The target is a DUF3795 domain-containing protein from Candidatus Cloacimonas sp.

Target sequence: MKKLISACGIDCSKCEAYIATINDDNDLRQKVAVEWSKRYQHQMSHAEINCNACQSEGIKFSWCAKCPIRACATAKGYRTCAECSDLPCDTNKFLYEVAPEALANLKELM

Starting nanobody, numbered sequentially along the chain: QVQLQESGGGLVQAGGSLRLSCAASGSTIDNDPAGWYRQAPGKQREFVAISWFPPLFYAGSVKGRFTISRDNAKNTVYLQMNSLEPEDTAVYYCNVFAGNRLYWGQGTQVTVSA

Co-folded model of the target and the binder:
């Protein structure tokens, strides 16, 4: 599957919410809803599992819609943080500690 | 619009516990991304714990010892710090992302003595 790099460098093509959305796969939505509800101790229904990816048009999953990293990149007119001279910064550097592949993805765009 | 005030810092012996509070005023911060960061003298500021509600993230050096939490009724974010080590000595800052803006507190000192 072709990579779909978010503002922060995460590959949205690997996200089950995105996969369920582009395939209109309600069984996968239900699986994700159950799994994420348990993982994050927050009740979600399958109807909430929709995401067209970070920098694409359309609906974004709730925490993607509130993402400070995407908001910053968008405000500066960037598609990704690879365009920013301050990378990594206080807003995004935590992510590269917990998901270093995201930074690697951004570096491939530079 | 959002003002943040950290409290709960102080001097503690290694192995002890502290609970930091980040009280927000000016706007409700329910479900807004919030985080705790720290800066030791001569070092760059580093993340400690971040809540994007619901996802939580912890720095490797504090995982299992520190817990970020919230009390929405008090409009406050907490950092419970257990099993403190001298290496945890730093100024601790909270932040909140609300209304497309990132707000920071002024910091609270935590000093852990051997």
């Amino acid at each position: 599957m072709k990579k779909l790099i978010s503002a922060c460098g995460i590959d949205c093509s690997k996200c089950e919410a995105y996969i369920a959305t582009i395939n209109d796969d309600n069984d996968l939505r239900q699986k994700v809803a159950v799994e994420w509800s348990k993982r994050y101790q927050h009740q979600m229904s399958h109807a909430e599992i929709n995401c067209n990816a970070c920098q694409s048009e359309g609906i974004k999953f709730s925490w993607c819609a509130k993402c400070p990293i995407r908001a910053c990149a968008t405000a500066k007119g960037y598609r990704t943080c690879a365009e920013c001279s301050d990378l990594p910064c206080d807003t995004n550097k935590f992510l590269y500690e917990v998901a270093p592949e995201a930074l690697a993805n951004l570096k491939e765009l530079m | 619009q959002v003002q943040l005030q950290e409290s709960g810092g102080g001097l503690v012996q290694a192995g002890g516990s502290l609970r930091l509070s980040c009280a927000a005023s000016g706007s409700t911060i329910d479900n807004d991304p919030a985080g705790w960061y720290r800066q030791a003298p001569g070092k760059q500021r580093e993340f400690v714990a971040i809540s994007w509600f619901p996802p939580l993230f912890y720095a490797g050096s504090v995982k299992g010892r520190f817990t970020i939490s919230r009390d929405n009724a008090k409009n406050t974010v907490y950092l419970q710090m257990n099993s403190l080590e001298p290496e945890d000595t730093a100024v601790y800052y909270c932040n909140v992302f609300a209304g497309n803006r990132l707000y920071w507190g002024q910091g609270t000192q935590v000093t852990v003595s051997a």

All structures and binding effects described here come from computation, not from measurement.

Round 1 makes two changes in the binder's CDR2, P55T and Y58H. P55 rests against the target's Y40 and W63, while Y58 only grazes its V98. Predicted binding is weaker, so the starting design is kept. T55 reaches the same aromatic residues as the proline, but H58 has no lasting contact, and the binder's W52 loses the target's I69. Threonine may be too polar for this spot, though either change could be responsible.

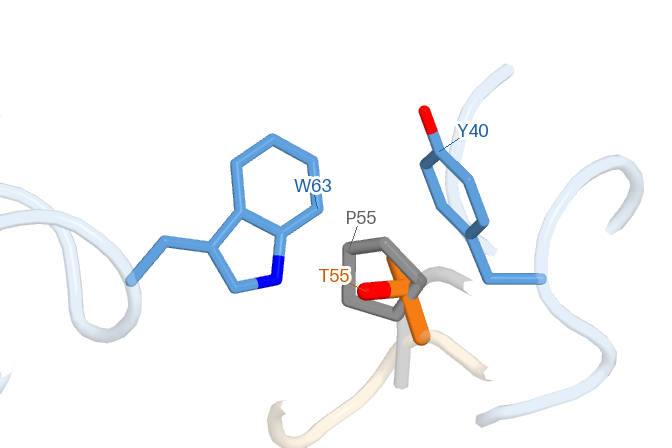
P55T beside the target's Y40 and W63, with the old side chain in gray, the new one in orange and target residues in blue. Here and below, any dashes link polar atoms that lie close in one sampled model; the description keeps to bonds found in a majority of the models.

Round 2 pairs F57I in CDR2 with F97Y in CDR3. F57 lies against the target's F94, and F97 against its P68 and A71. The pair comes out behind in the prediction. I57 keeps F94 and adds the target's V98, but Y97 retains only P68, and the binder's P54 loses the target's Y40. The cost could come from removing a ring at 57 or from bringing a hydroxyl to a nonpolar patch at 97.

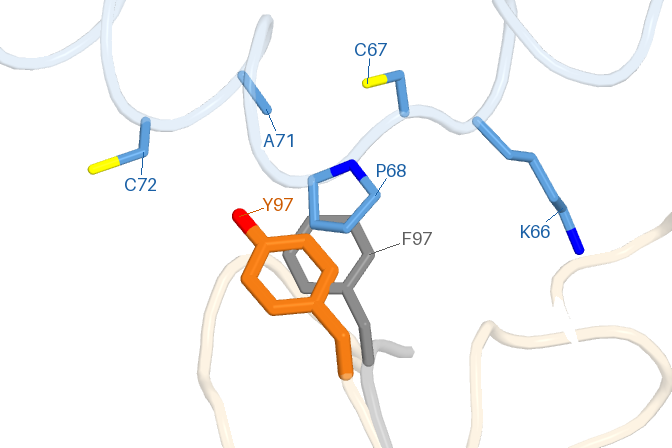
F97Y with the target's K66, C67, P68, A71 and C72.

Round 3 tries P55Y alone, replacing the proline that meets the target's Y40 and W63. The modelled interface deteriorates. The binder shifts on the target, and Y55 touches the target's I10 instead. The binder's P33, F53 and P54 lose the target's P68, H42 and Y40, respectively, which suggests that this version of the loop cannot fit a tyrosine without moving.

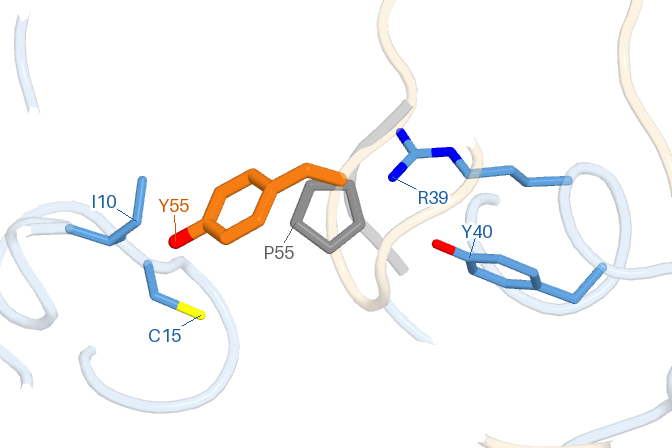
P55Y near the target's I10, C15, R39 and Y40, with the old binder laid onto the new pose.

Round 4 turns to the neighbouring CDR2 proline with P54G. P54 contacts the target's Y40, H42 and W63. Predicted binding is stronger, and this becomes the best design so far. G54 only brushes Y40 and W63, but contacts rearrange around it. The binder's F53 trades H42 for W63, and its framework residue Y37 now touches the target's K93 and hydrogen-bonds to the backbone of D90. Meanwhile, the binder's W52 and F97 give up the target's C67 and A71. Proline restricts the backbone and glycine frees it, so the loop may now let other residues settle more favorably.

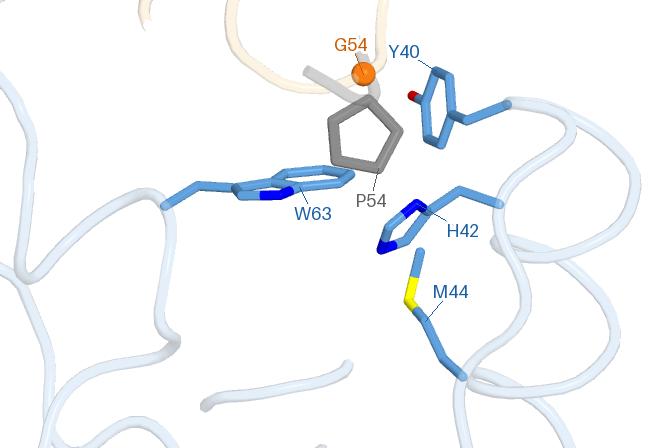
P54G with the target's Y40, H42, M44 and W63.

Round 5 adds F53L to the design carrying G54. In that design, the CDR2 residue F53 lies across the target's W63, K66 and P68. The change is predicted to impair binding greatly. L53 holds W63 and K66 but not P68. Despite some gains elsewhere, the binder's Y37 loses the target's K93, and F97 loses the target's T91. A branched side chain probably cannot cover this patch as a flat ring does.

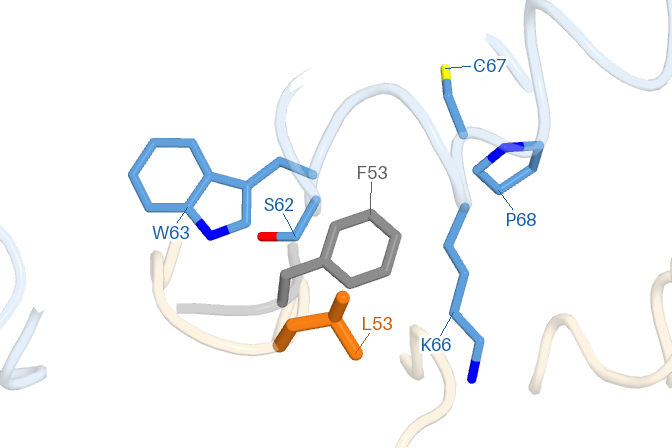
F53L with the target's S62, W63, K66, C67 and P68.

Round 6 exchanges the aromatic residues at adjacent CDR2 positions through W52F and F53W. W52 touches the target's P68, I69 and F94, and F53 its W63, K66 and P68. This variant comes out far behind in the prediction. F52 misses I69, W53 lies against the target's H42, S62 and W63, and the binder's Y37 loses its hold on the target's D90 and K93. Ring size and shape seem to matter at one or both positions, beyond aromatic character alone.

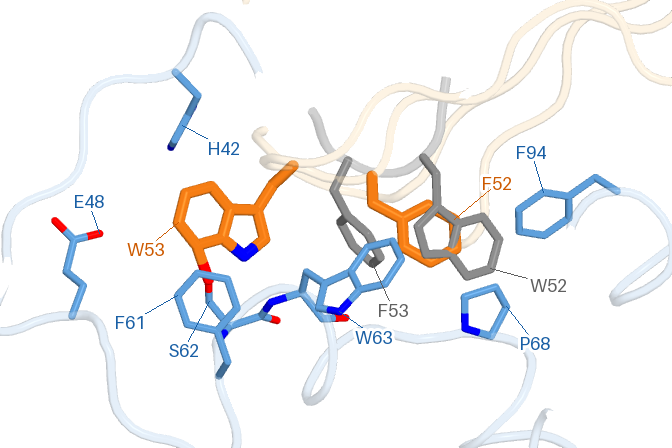
F53W and W52F among the target's H42, F61, S62, W63, P68 and F94.

Round 7 combines F53V with F57W. F53 covers the target's W63, K66 and P68, while F57 sits against its F94 and V98. Predicted binding is much weaker. V53 keeps only W63, W57 finds no new partner, and the binder's Y37 again lets go of the target's D90 and K93. Valine's short reach is a plausible cause, although the extra bulk at 57 may contribute.

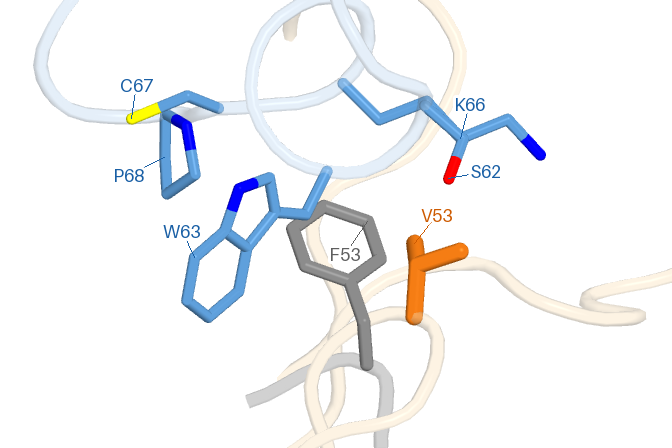
F53V with the target's S62, W63, K66, C67 and P68.

Round 8 brings F57L and F97W. The phenylalanine at 57 meets the target's F94 and V98, and the one at 97 meets its P68 and T91. The modelled interface deteriorates sharply. L57 loses V98, whereas W97 keeps its partners and also reaches F94. Leucine may cover the target's helix less well, or tryptophan may crowd its site; the pair does not separate these possibilities.

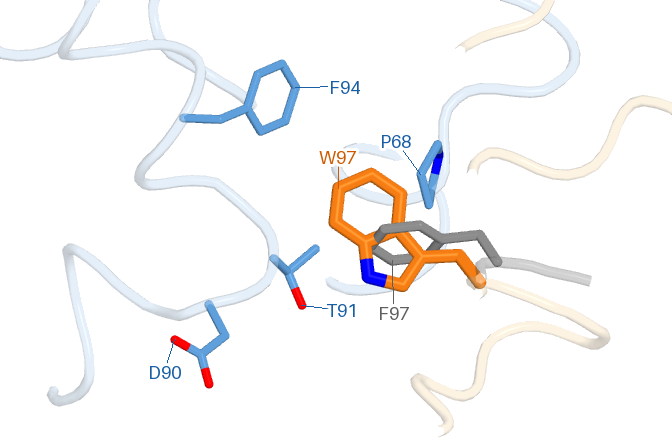
F97W with the target's P68, D90, T91 and F94.

Round 9 tests F53M alone, putting a flexible chain in place of the ring that spans the target's W63, K66 and P68. Predicted binding is far weaker. M53 touches the target's S62 and W63 but leaves K66 and P68, and the binder's Y37, W52 and F97 lose the target's K93, I69 and T91, respectively. Together with F53L, this suggests that hydrophobicity is not enough at 53 and that the phenyl ring helps seat the wider interface.

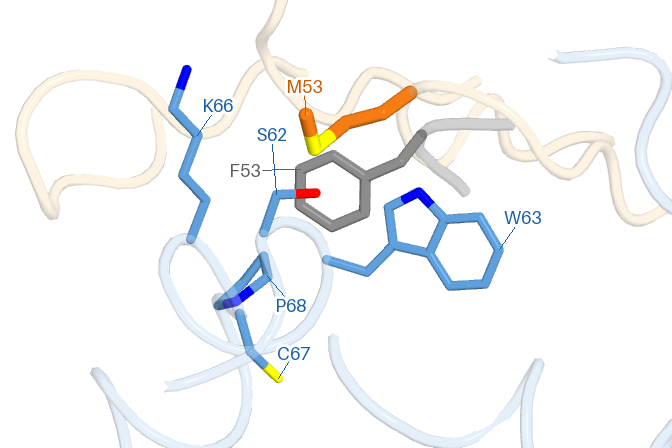
F53M with the target's S62, W63, K66, C67 and P68.

Round 10 joins W52F to F53T. Both original rings touch the target's P68, with W52 also on its I69 and F94, and F53 on its W63 and K66. The combination is predicted to impair binding. F52 trades I69 for the target's C67, while T53 loses P68 but hydrogen-bonds to the backbone of W63. That bond may partly offset the lost ring surface, since the setback is smaller than in round 6.

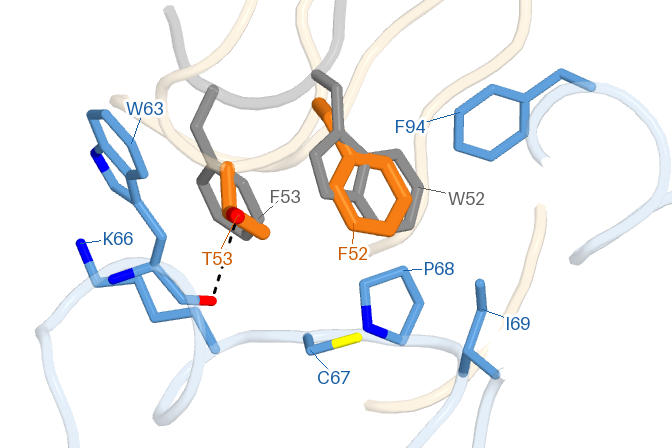
F53T and W52F with the target's W63, K66, C67, P68, I69 and F94.

Round 11 puts F53L together with F97Y. F53 contacts the target's W63, K66 and P68, and F97 its P68 and T91. The design falls far behind in the prediction. L53 again misses P68, Y97 misses T91, and the binder's framework loosens, with Y37 losing the target's D90 and K93 and W104 losing D90. F53L was very costly alone, so this says little about tyrosine at 97.

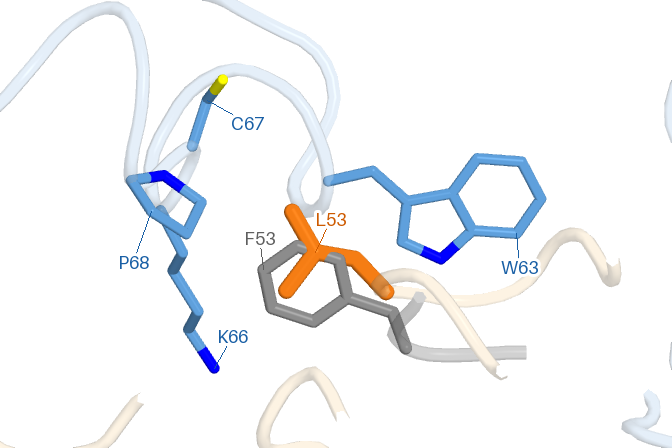
F53L with the target's W63, K66, C67 and P68.

Round 12 introduces I50R and W52F in CDR2. I50 leans on the target's F94, which W52 touches along with P68 and I69. These changes are predicted to impair binding severely. R50 still meets F94, F52 swaps I69 for the target's C67, and the binder's F53 and F97 lose the target's P68 and T91. A charge beside this hydrophobic patch is probably unfavorable, and the smaller ring at 52 may add to the cost.

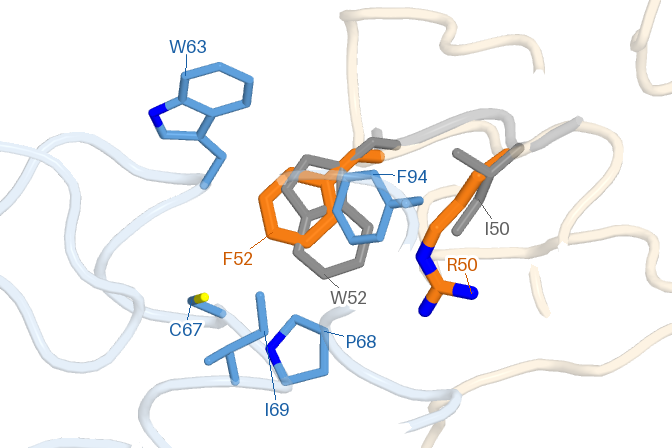
W52F and I50R with the target's W63, C67, P68, I69 and F94.

Round 13 makes P33Q in CDR1 and F53G in CDR2. P33 touches the target's P68, as does F53, which also covers W63 and K66. The modelled interface deteriorates greatly. Q33 preserves the P68 contact, but G53 makes no stable contact, and the binder's W52 slips off the target's I69. Removing the ring at 53 is the likelier cause, given the single changes tried there.

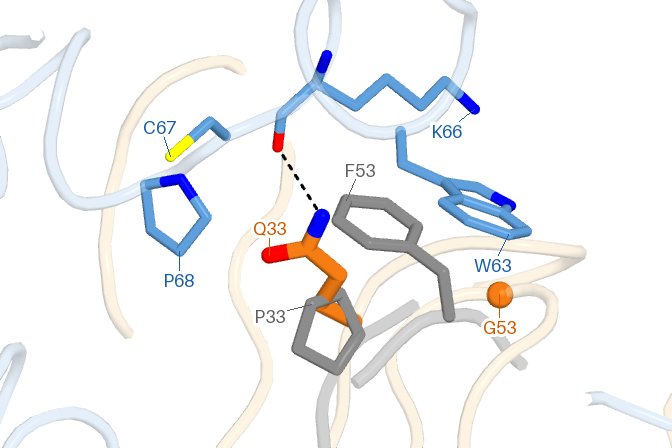
F53G and P33Q with the target's W63, K66, C67 and P68.

Round 14 applies P55Y and A59H in CDR2. P55 lies against the target's Y40 and W63, and A59 scarcely reaches its E97. The pair comes out ahead in the prediction, and both changes join G54 in the best design so far. Y55 nestles among the target's Y40, H42, M44, F61 and W63 and hydrogen-bonds to S62, while H59 touches and hydrogen-bonds to E97. The binder's W52 gains a hydrogen bond to the backbone of W63, and the backbone of G54 gains one to H42, though the binder's P33 leaves the target's P68.

Tyrosine suits such a site, offering a ring to aromatic neighbours and a hydroxyl to a polar one. The contrast with round 3 suggests that glycine at 54 lets the ring enter, but H59 is also new, so neither change can take sole credit.

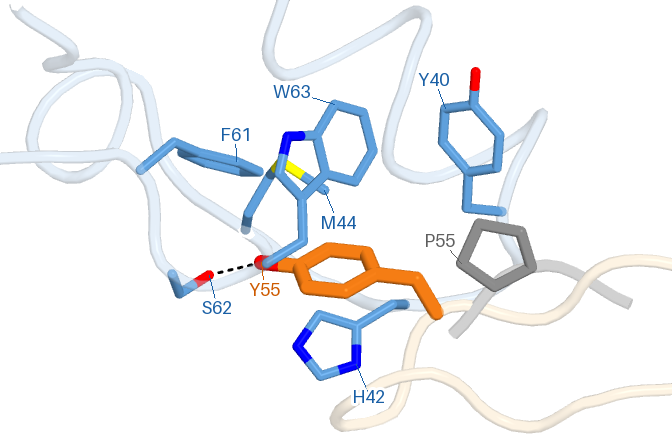
P55Y with the target's Y40, H42, M44, F61, S62 and W63.

Round 15 alters the residues on either side of Y55 with G54D and L56I. The backbone of G54 hydrogen-bonds to the target's H42, while L56 touches the target's Q41 and bonds backbone to backbone with its Y40. Predicted binding is much weaker. The binder cannot be placed reliably on the target, so there are no new contacts to explain the result. Possibly the loop needs glycine's freedom, or is distorted by aspartate's charge or isoleucine's branching near the backbone.

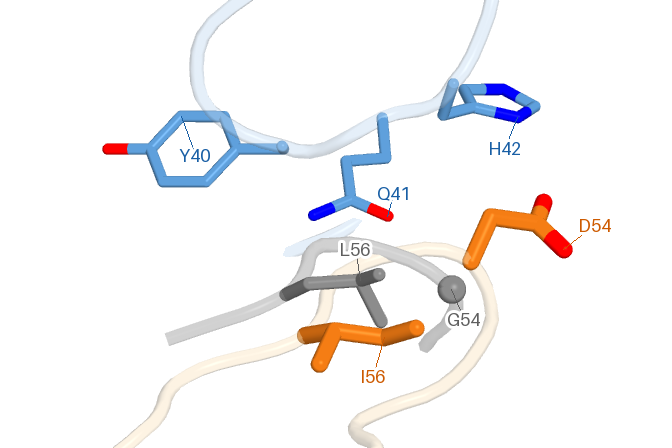
G54D and L56I with the target's Y40, Q41 and H42.

Round 16 combines F53G with Y55P. F53 covers the target's W63, K66 and P68, and Y55 occupies the site formed by its Y40, H42, M44, F61, S62 and W63. The variant comes out far behind in the prediction. G53 hardly reaches W63, P55 keeps only Y40 and W63, and the backbone hydrogen bonds of the binder's G54 and L56 disappear. A new salt bridge from the binder's D32 to K66 apparently cannot make up for removing both rings.

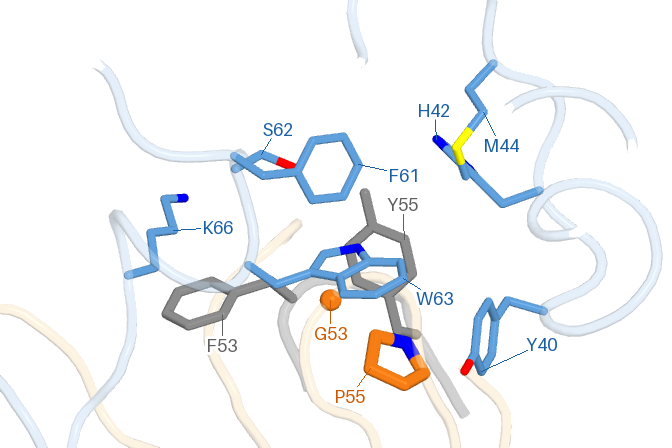
Y55P and F53G with the target's Y40, H42, M44, F61, S62, W63 and K66.

Round 17 makes I50T in CDR2 and F97H in CDR3. I50 contacts the target's F94, and F97 its P68 and T91. The modelled interface improves, and both changes are carried forward. T50 still touches F94, and H97 keeps P68 and T91 while adding a hydrogen bond to T91. A compact ring with polar nitrogens plausibly suits a site shared by proline and threonine, although T50 may also contribute.

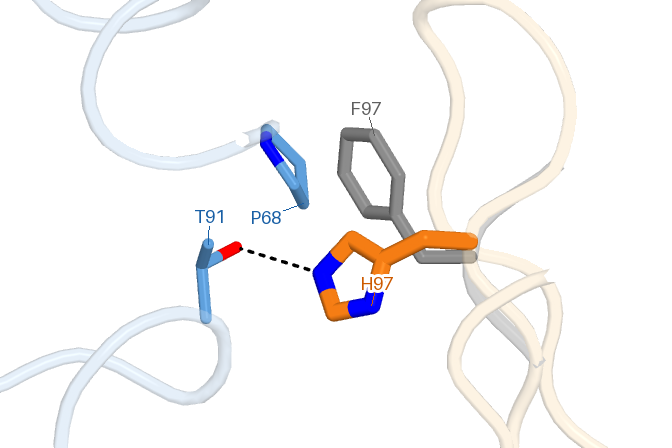
F97H with the target's P68 and T91.

Round 18 tries Y58F and H97R. Y58 only skims the target's Q41 and V98, while H97 rests on its P68 and T91 and hydrogen-bonds to the latter. Predicted binding is weaker, and neither change is kept. The new residues make the same contacts as the old, but the binder's R45 loses its backbone hydrogen bond to the target's K93, and F53 loses the target's K66 and C67. Accommodating the longer arginine may nudge other parts of the binder out of place.

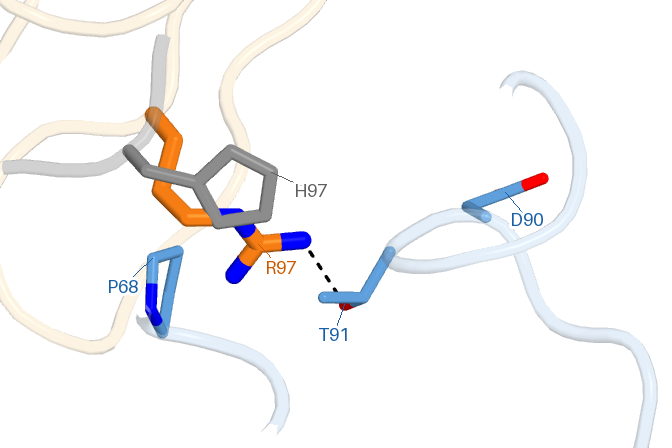
H97R with the target's P68, D90 and T91.

The best design overall is the one from round 17, carrying I50T, P54G, P55Y, A59H and F97H. Its predicted binding is much stronger than that of the starting design, and its interface is modelled with confidence.

Final sequence: QVQLQESGGGLVQAGGSLRLSCAASGSTIDNDPAGWYRQAPGKQREFVATSWFGYLFYHGSVKGRFTISRDNAKNTVYLQMNSLEPEDTAVYYCNVHAGNRLYWGQGTQVTVSA

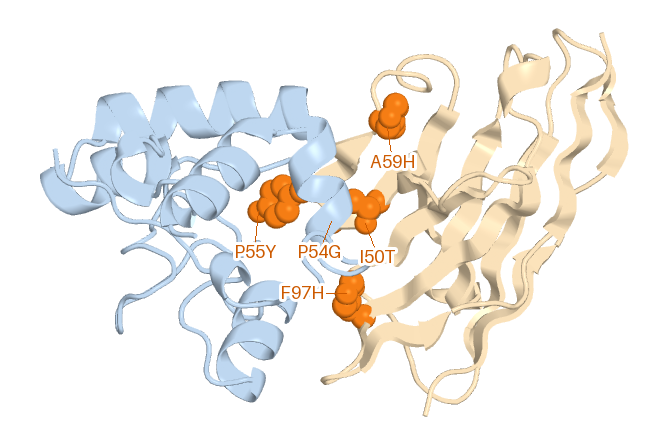
The whole final complex, with the target in pale blue, the binder in pale orange and the side chains that differ from the start as orange spheres.

Against this target, the predictions favor an interface built on aromatic residues in CDR2. The binder's W52 spans the target's W63, P68, I69 and F94, and F53 covers its W63, K66, C67 and P68. Y55 fills the target's site around Y40, H42 and F61, while F57 links its Y40 and W63 to its F94 and V98. The evidence is most direct for phenylalanine at 53 and for glycine over proline at 54, where single changes isolate the effects. Tyrosine at 55 is favored in the company of G54 and H59.

Around this core, the predictions favor modestly sized polar residues, each tested as part of a pair: histidines at 59 and 97 to hydrogen-bond with the target's E97 and T91, and threonine at 50 beside its F94. The binder's framework also takes part, with R45 forming a salt bridge to the target's D90, and Y37, F47 and W104 lying along the target's stretch from D90 to E97.

The predictions disfavor replacing F53, even with another hydrophobic residue, and placing tyrosine at 55 while proline remains at 54. Less certainly, because these changes came in pairs, they also argue against a smaller ring at 52, replacements for F57, arginine at 50 or 97, larger rings at 97, and changes to G54 and L56, whose backbones hydrogen-bond to the target.